Designing a minibinder against a bacterial adenine-specific DNA methylase

The target is a bacterial adenine-specific DNA methylase, or possibly one domain of it, an enzyme of the kind that adds methyl groups to adenine bases in DNA. The site is a patch of β-structure that includes the target's N-terminal strand, and the binder is a 65-residue miniprotein. All structures and outcomes here are computed, so the verdicts reflect predicted interfaces rather than measured affinities.

Target sequence: MKFTYMKTPLNRYTFKSKKLRIWVENHVEGKVLNLFAGKTKLNCDEVRNDLDPLMPAEYHRDALEFCKSWSGPKFDTVLVDPPYSFRKSMEMYNGKKQSPFNATKDAIVGILNPNGIVMTFGYSSNVMGAVRGFRQEHLLVLSHSGAIHDTLCIIERHYIDKGVLKSKWATTLMEGVKCHPK

Starting binder sequence: VKLKAKDGQIDLDFDEEEVPTATIDVRLPGGDAKALIRLLRVILDNDDVSPAIKAFVRRALAELS

The two are predicted to dock like this:
């Protein structure tokens, strides 16, 4: 599993940060769906959705509705970078029957190619999860100047069950380990 | 485990299939050391991280403090 720490300015539009945009572009695979696309196009094979009709996107649907209505080729990467107000609402969701975001996560599985990835921005609770057959491969910590809290970007892979998940944990001898930067 | 620190970015890559003999000799500049400690703490809070990686991270944090 890979871990990255990156310092970026806080921005309303996540990919306005060139450093983060390049990092994401280097980690996407194949055909990309950007469910909450915003202003900044990525340098990849990207289908863009944003509910705001003023955003540069081919589609302007609700994210759940987009996933349920999609009849085109499936995606190799799905980006899930909802606006802060939407994330905050989902995290404060208590005592209700089911969060709309959980339905969106379930619908993403249906439009994802075998062994496809999902990149989720926000908190660790926003991930696809092992319950949906996903394993985390990369955790990015985004430290923002002038912000109290870091943002997480988590890359998860959807595993097709052919013994890849026989053990969640590898047997590793890690005692007395020191790492020399090379 | 592989550690890279460049331009204010820290990268950690864990190969869980190898018997780890890697040593962390953390002589990073103060800003990079703080960044590494922050990253290591986030790793401990992640429920999907293996016990073997968490055990390594706990030892590394003890050496850095």
């Amino acid at each position: 599993m890979k871990f990255t720490y990156m310092k970026t300015p806080l921005n309303r539009y996540t990919f306005k940060s060139k450093k983060l945009r390049i990092w994401v572009e280097n980690h996407v695979e194949g055909k990309v769906l950007n469910l909450f696309a915003g202003k900044t196009k990525l340098n990849c094979d990207e289908v863009r959705n944003d509910l705001d009709p003023l955003m540069p996107a081919e589609y302007h649907r609700d994210a759940l509705e987009f996933c349920k209505s999609w009849s085109g080729p499936k995606f190799d990467t799905v980006l899930v970078d909802p606006p802060y107000s939407f994330r905050k609402s989902m995290e404060m969701y208590n005592g209700k029957k089911q969060s709309p975001f959980n339905a969106t996560k379930d619908a993403i599985v249906g439009i994802l190619n075998p062994n496809g990835i999902v990149m989720t921005f926000g908190y660790s609770s926003n991930v696809m999860g092992a319950v949906r057959g996903f394993r985390q491969e990369h955790l990015l910590v985004l430290s923002h100047s002038g912000a109290i809290h870091d943002t997480l970007c988590i890359i998860e892979r959807h595993y097709i069950d052919k013994g890849v998940l026989k053990s969640k944990w590898a047997t590793t001898l890690m005692e007395g380990v020191k790492c020399h930067p090379k | 485990v592989k550690l890279k620190a460049k331009d204010g970015q820290i990268d950690l890559d864990f190969d869980e299939e190898e018997v780890p003999t890697a040593t962390i000799d953390v002589r990073l500049p103060g800003g990079d050391a703080k960044a590494l400690i922050r990253l290591l703490r986030v790793i401990l809070d992640n429920d999907d991280v293996s016990p073997a990686i968490k055990a390594f991270v706990r030892r590394a944090l003890a050496e850095l403090s």

In the starting model, the binder's second strand runs antiparallel to the target's first. Binder Ile10, Leu12 and Phe14 make backbone hydrogen bonds with target Tyr5, Phe3 and Met1, respectively. The binder's first helix lies over this pairing, with Leu39 against target Phe3, Thr4, Tyr5 and Val141, and Arg38 in a salt bridge with target Asp150. Beyond that helix, a loop and the start of the second helix reach target Gln136 and Trp169. Each trial introduces mutations into the best design so far and is judged against it.

Trial 1. Ile10→Leu/Glu16→Asp/Val42→Phe scores below the starting design. Leu10 keeps the backbone bond to target Tyr5 but loses the side-chain contact that isoleucine makes. In the first helix, Val42 rests against target Leu139 and Val141, whereas the larger phenylalanine meets Val141, Asp150 and Leu152. The binder settles differently, losing the hydrogen bond from its Arg38 to target Ser143 and the contact of its Asn46 with target Leu139. Loop position 16 has no lasting contact in either form. Poorer coverage of Tyr5 or the bulk of the new ring could be responsible, but the trial cannot separate them.

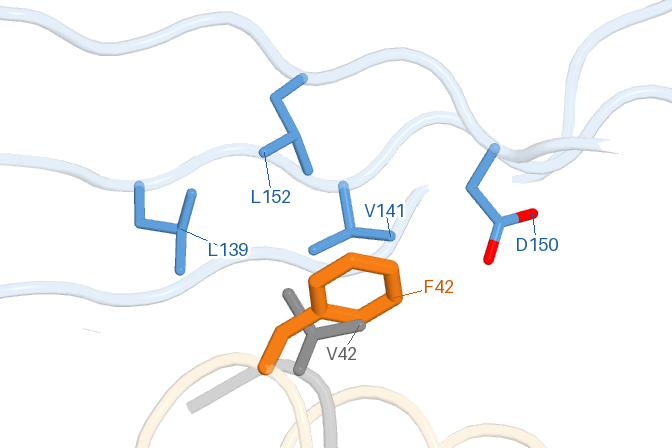
Binder Val42→Phe beside target Leu139, Val141, Asp150 and Leu152, with the old side chain in gray, the new one in orange and the target's residues in blue. Each close-up shows one of several predicted models, with close polar atoms joined by dashes; the text counts only contacts that most of the models share.

Trial 2. With Arg59→Ile, the design is expected to be a weaker binder than the start. The position lies in the second helix, and neither arginine nor isoleucine engages the target consistently. The binder does move on the target, but the contacts offer no explanation for the decline.

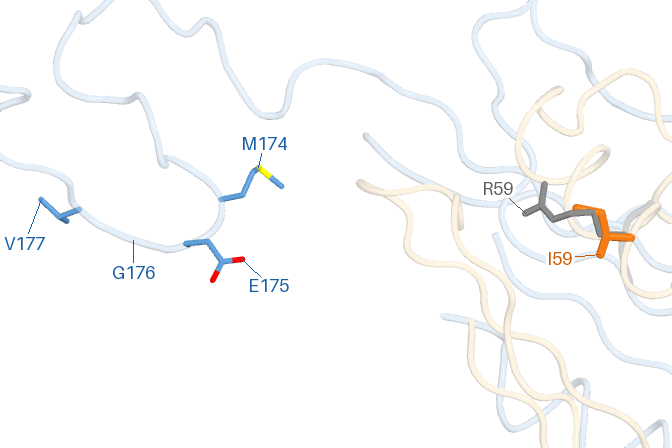
Binder Arg59→Ile, shown with target Met174, Glu175, Gly176 and Val177.

Trial 3. Leu3→Glu scores far below the starting design, and the variant cannot be placed reliably on the target. Leu3 belongs to the binder's first strand and has no persistent target contact to lose. One possibility is that it helps hold the binder's own fold together, a job that a charged carboxylate would do poorly.

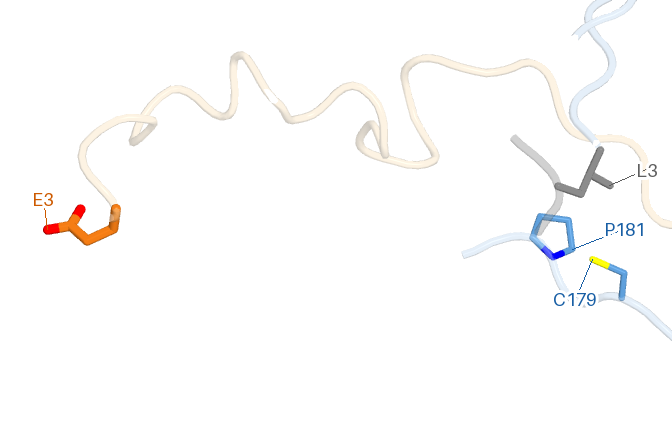
Binder Leu3→Glu laid onto the earlier design's pose, with target Cys179 and Pro181.

Trial 4. The pair Ile10→Val/Pro51→Thr gives a design that scores below the start. Valine keeps the β-branching that suits a strand, and the backbone bond to target Tyr5 survives, but the shorter side chain no longer lies against that residue. At the head of the second helix, Pro51 rests on target Trp169, a contact that threonine does not maintain. The binder also changes position. Both mutations give up packing against an aromatic residue, so either could account for the result.

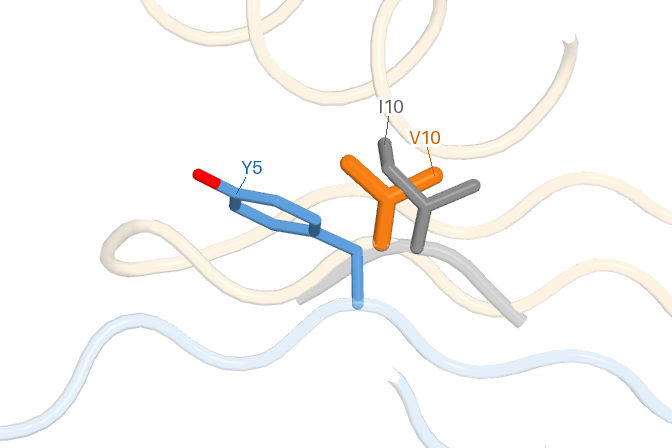
Binder Ile10→Val next to target Tyr5.

Trial 5. Gln9→His/Val42→His scores above the starting design and becomes the best design so far. On the pairing strand, Gln9 touches target Thr4 and Lys19, while His9 lies against Met6 instead. His42 trades valine's contact with target Leu139 for Asp150 and Leu152, keeps Val141, and forms a hydrogen bond to Asp150. As the binder readjusts, its Asp7 loses a backbone hydrogen bond with target Lys19, Arg38 loses its bond to Ser143, and Asn46 leaves Leu139.

His42 reaches the same neighbors as the phenylalanine of trial 1, but its polar ring can pair with a carboxylate, which plausibly suits this partly greasy, partly acidic patch. Since the mutations arrive together, neither can claim the gain, and both are carried forward.

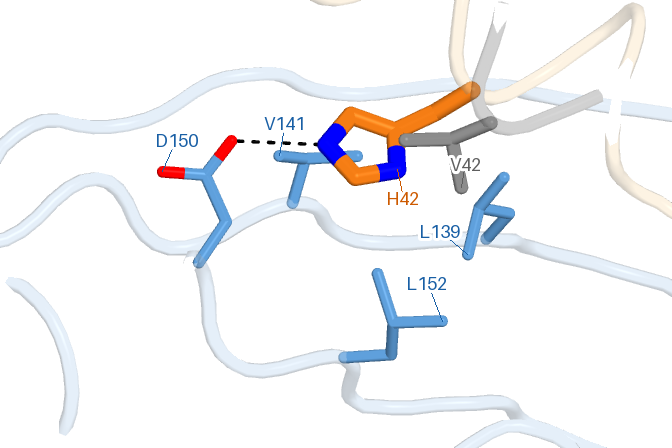
Binder Val42→His among target Leu139, Val141, Asp150 and Leu152.

Trial 6. Asp13→Glu scores about level with the best design so far and is not kept. Both acidic side chains lie along target Lys2, across the strand pairing. The charge is the same, and the extra methylene brings no new partner, so the position appears to tolerate either length.

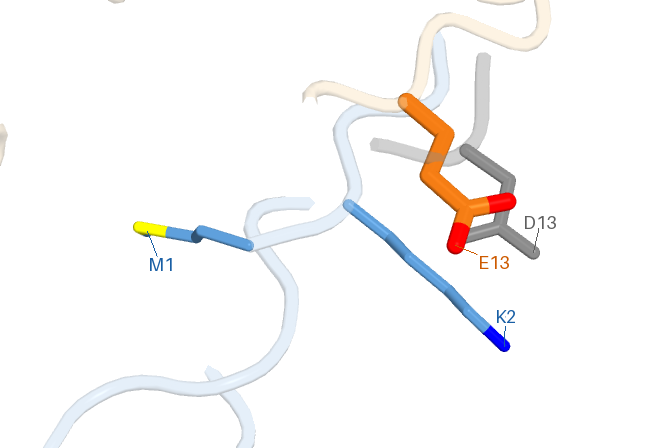
Binder Asp13→Glu alongside target Met1 and Lys2.

Trial 7. The Leu12→Val/Glu16→Phe variant is expected to be a much weaker binder than the trial 5 design. Val12 preserves the backbone bond to target Phe3. Glu16 only grazes target Trp169, and the phenylalanine that replaces it finds no stable partner. The binder shifts, bringing its Asp48 close to target Glu156, where the like charges should repel. That repulsion may contribute, as might a loss of internal packing from the shorter side chain at position 12, but the direct contacts change too little to explain so large a fall.

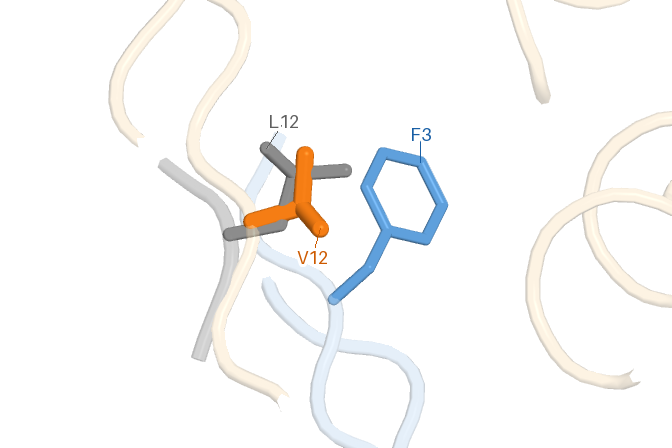
Binder Leu12→Val opposite target Phe3.

Trial 8. Phe14→Leu scores above the best design so far and takes its place. Leucine does what phenylalanine did at this end of the strand, bonding through its backbone to target Met1 and resting against Phe3. The difference lies in its neighbors: the binder reseats itself, and its Leu12 and Ile53 now also touch target Phe3. The smaller aliphatic side chain probably leaves room for a snugger hydrophobic cluster around that ring. As the only mutation in the trial, it earns the credit, and Leu14 joins His9 and His42.

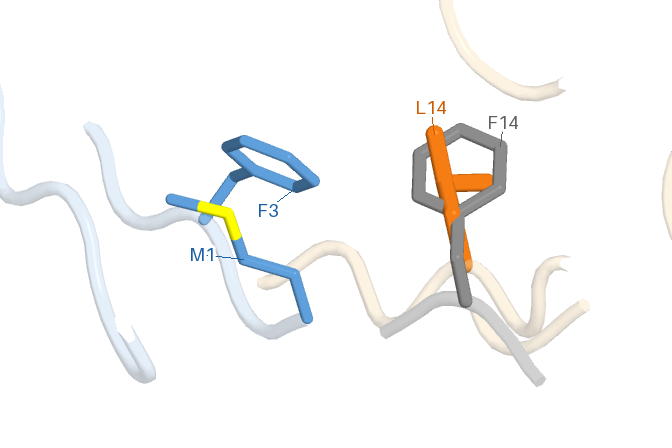
Binder Phe14→Leu with target Met1 and Phe3.

Trial 9. Combining Ile10→Gln/Val49→Glu/Ser50→Ala produces a design that scores far below the trial 8 design, with no trustworthy model of the complex. In the parent, Ile10 covers target Tyr5, Val49 nestles from the loop against target Met1 and Phe3, and Ser50 has no regular contact. The variant thus puts a polar amide and a charge where nonpolar side chains met nonpolar surface. Both would be costly to bury, which is a likely reason for the drop, though their shares are unknown.

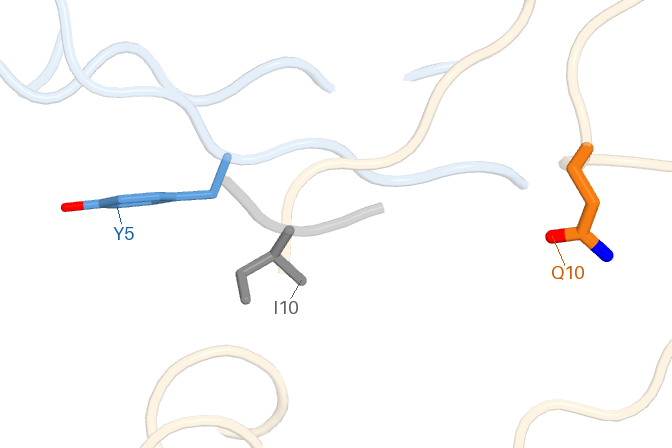
Binder Ile10→Gln laid onto the earlier design's pose, beside target Tyr5.

Trial 10. Asp11→Phe/Ala35→Leu/Arg38→Leu is expected to bind far more weakly than the best design so far, and its placement on the target is uncertain. Before the change, Asp11 hydrogen-bonds to target Thr4, Ala35 sits against Tyr5, and Arg38 lies along Tyr5 while forming its salt bridge with Asp150. Phenylalanine and leucine cannot supply those polar interactions, and a leucine at position 35 may crowd the tyrosine. Any of these could matter, and together they suggest that added hydrophobic bulk is a poor substitute for matched partners.

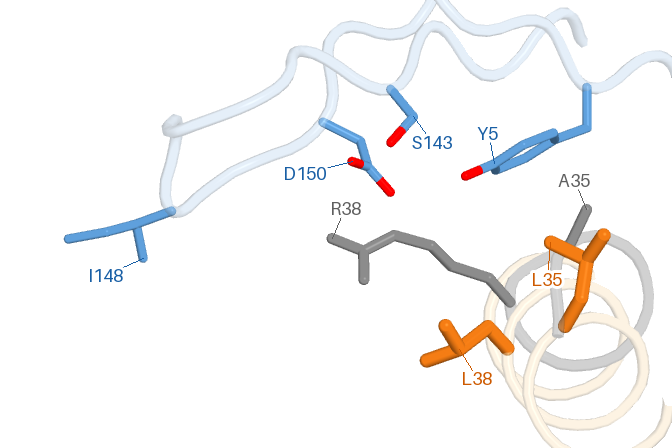
Binder Ala35→Leu/Arg38→Leu laid onto the earlier design's pose, with target Tyr5, Ser143, Ile148 and Asp150.

Trial 11. After Asp47→Pro, the design scores essentially the same as its parent, which is retained. Neither residue holds a contact with the target from this position in the loop after the first helix. The loop seems able to accept proline's restricted backbone. Binder Ile53 slips away from target Phe3 without an evident penalty, so that contact alone does not appear decisive.

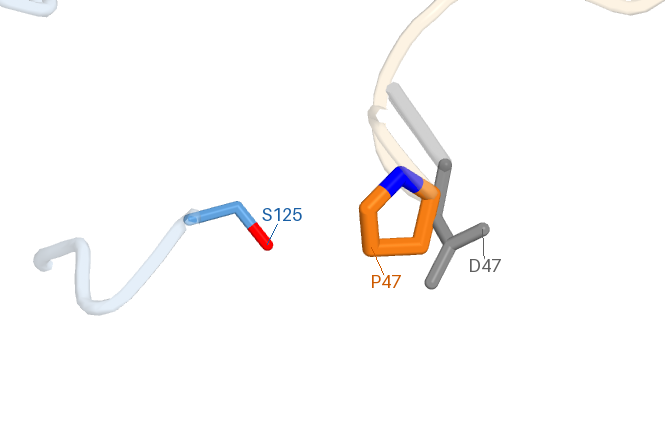
Binder Asp47→Pro, shown with target Ser125.

Trial 12. Leu44→Ile/Ile53→Asp scores far below the best design so far. Position 44, in the first helix, stays clear of the target with either side chain. Ile53 touches target Phe3, and aspartate does not. Elsewhere, binder His9 loses target Met6, Val49 loses Met1, and Asp48 swaps its hydrogen bond with Gln136 for one to that residue's backbone. Given trial 11, the missing Phe3 contact is probably not the whole story. A charge beside the hydrophobic cluster may unsettle the binder's packing, and the β-branched Ile44 may also be less comfortable in a helix.

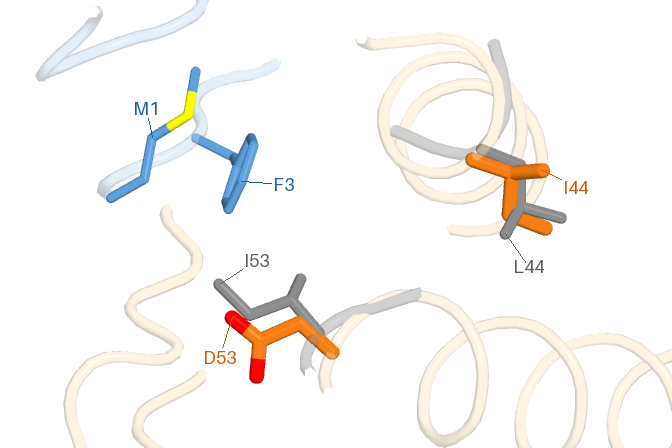
Binder Leu44→Ile/Ile53→Asp, with target Met1 and Phe3.

Trial 13. A design carrying Leu14→Phe/Glu17→Asp is expected to be a weaker binder than the trial 8 design. The restored phenylalanine keeps the backbone bond to target Met1 and the contact with Phe3, but the binder moves and its Leu12 and Ile53 both come away from Phe3. Loop residue 17 makes no sustained contact as glutamate or aspartate. Although an effect of Asp17 cannot be excluded, this mirrors trial 8 and supports the idea that leucine lets its neighbors close in.

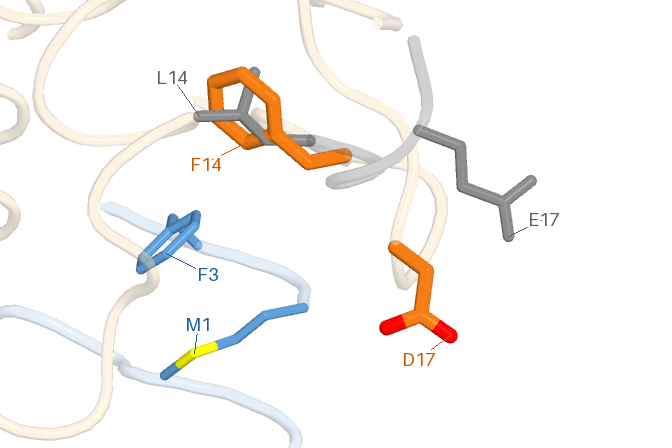
Binder Leu14→Phe/Glu17→Asp, with target Met1 and Phe3.

Trial 14. Asp13→Glu/Ala33→Arg/Asp48→Gly scores above the best design so far, and all three mutations are carried forward. Glu13 lies along target Lys2 as aspartate did, and position 33 in the first helix has no steady partner on the target before or after. Asp48 touches and hydrogen-bonds to target Gln136, whereas Gly48 only brushes Met1, Gln136 and Trp169.

The design therefore improves while giving up a hydrogen bond, and the contacts do not show why. Glycine may relax the loop, or it may help by removing a charge that came near target Glu156 in trial 7. Glu13 made no difference in trial 6, which points tentatively to Arg33 or Gly48, but neither is tested alone.

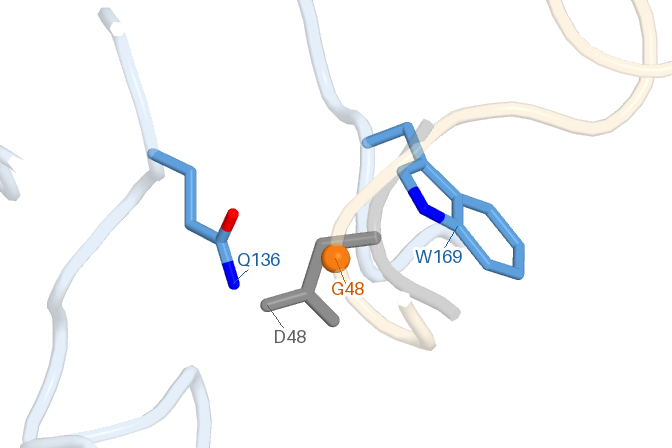
Binder Asp48→Gly near target Gln136 and Trp169.

Trial 15. The reversion His42→Val scores on a par with the trial 14 design, so histidine stays. Valine still touches target Val141 and Leu152 but gives up the contact and hydrogen bond with Asp150. Binder Arg38 also lies less closely against Asp150. The histidine's hydrogen bond thus seems dispensable in this background, which cautions against using it to explain trial 5. His9 may have mattered there, or the later mutations may have changed what position 42 contributes.

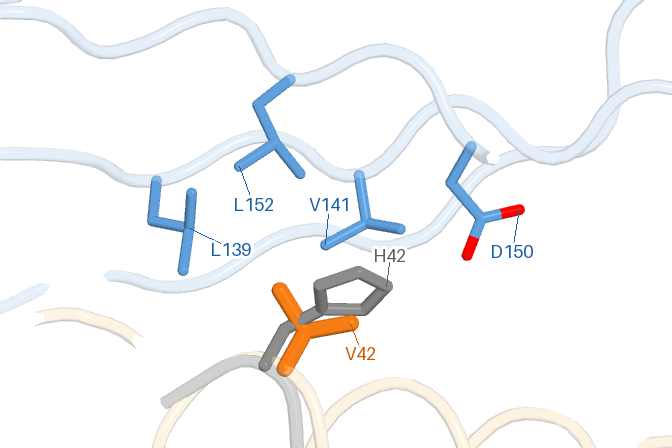
Binder His42→Val among target Leu139, Val141, Asp150 and Leu152.

Trial 16. Glu17→Trp/Leu39→Ala/Pro51→Arg scores far below the best design so far and yields no dependable binding arrangement. In the parent, Leu39 sits at the center of the interface against target Phe3, Thr4, Tyr5 and Val141, and alanine would probably leave a cavity there. Arg51 replaces the proline ring that rests on target Trp169, while Trp17 puts a large aromatic group at a loop position that had no firm target contact. Truncating Leu39 is the most obvious suspect, but the trial does not isolate it.

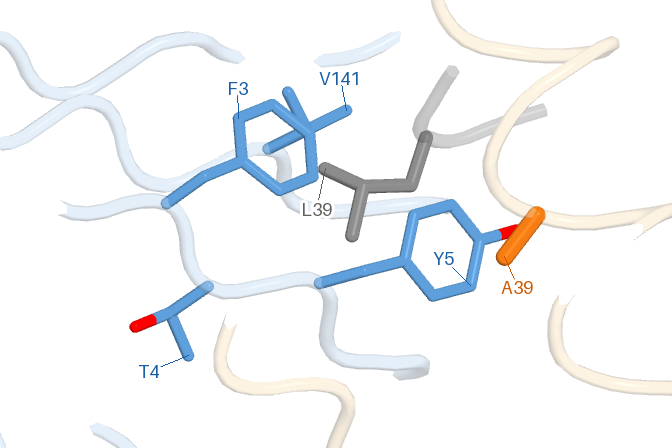
Binder Leu39→Ala laid onto the earlier design's pose, with target Phe3, Thr4, Tyr5 and Val141.

The best design overall is that of trial 14, which carries Gln9→His/Asp13→Glu/Phe14→Leu/Ala33→Arg/Val42→His/Asp48→Gly. It scores far above the starting design, and its interface is predicted with confidence.

Final binder sequence: VKLKAKDGHIDLELDEEEVPTATIDVRLPGGDRKALIRLLRHILDNDGVSPAIKAFVRRALAELS

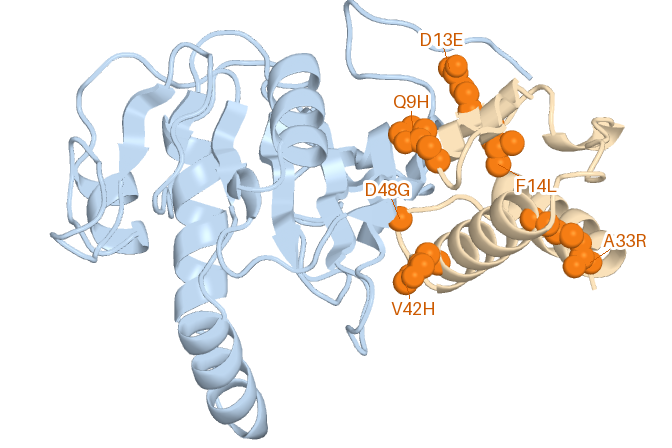
The whole final complex, with the target in pale blue, the binder in pale orange and the side chains that differ from the start as orange spheres.

For this target, the predictions favor a binder that extends the sheet along the N-terminal strand and covers its aromatic side chains. Binder positions 10, 12 and 14 provide the backbone pairing, with isoleucine at 10 to lie against target Tyr5 and leucines at 12 and 14 to meet Phe3. Leucine is preferred to phenylalanine at 14, the clearest single improvement. Binder Leu39, Ile43, Val49 and Ile53 complete the nonpolar shell around Phe3, small Ala35 fits against Tyr5, and Pro51 rests on Trp169.

Around that core, the favored design keeps binder Asp11 for target Thr4, Arg38 for Asp150 and Asn46 for Gln136, with His9 against Met6. Position 13 accepts either acidic residue beside target Lys2, position 42 accepts histidine or valine over Val141 and Leu152, and position 48 can do without its side chain. The predictions count against designs that put polar or charged groups into the nonpolar shell, shorten its side chains, or replace the polar partners with hydrophobic bulk, although most of that evidence comes from combined mutations. They also favor keeping binder Leu3 and Arg59, since replacing either lowers the predicted binding even though neither has a lasting contact with the target.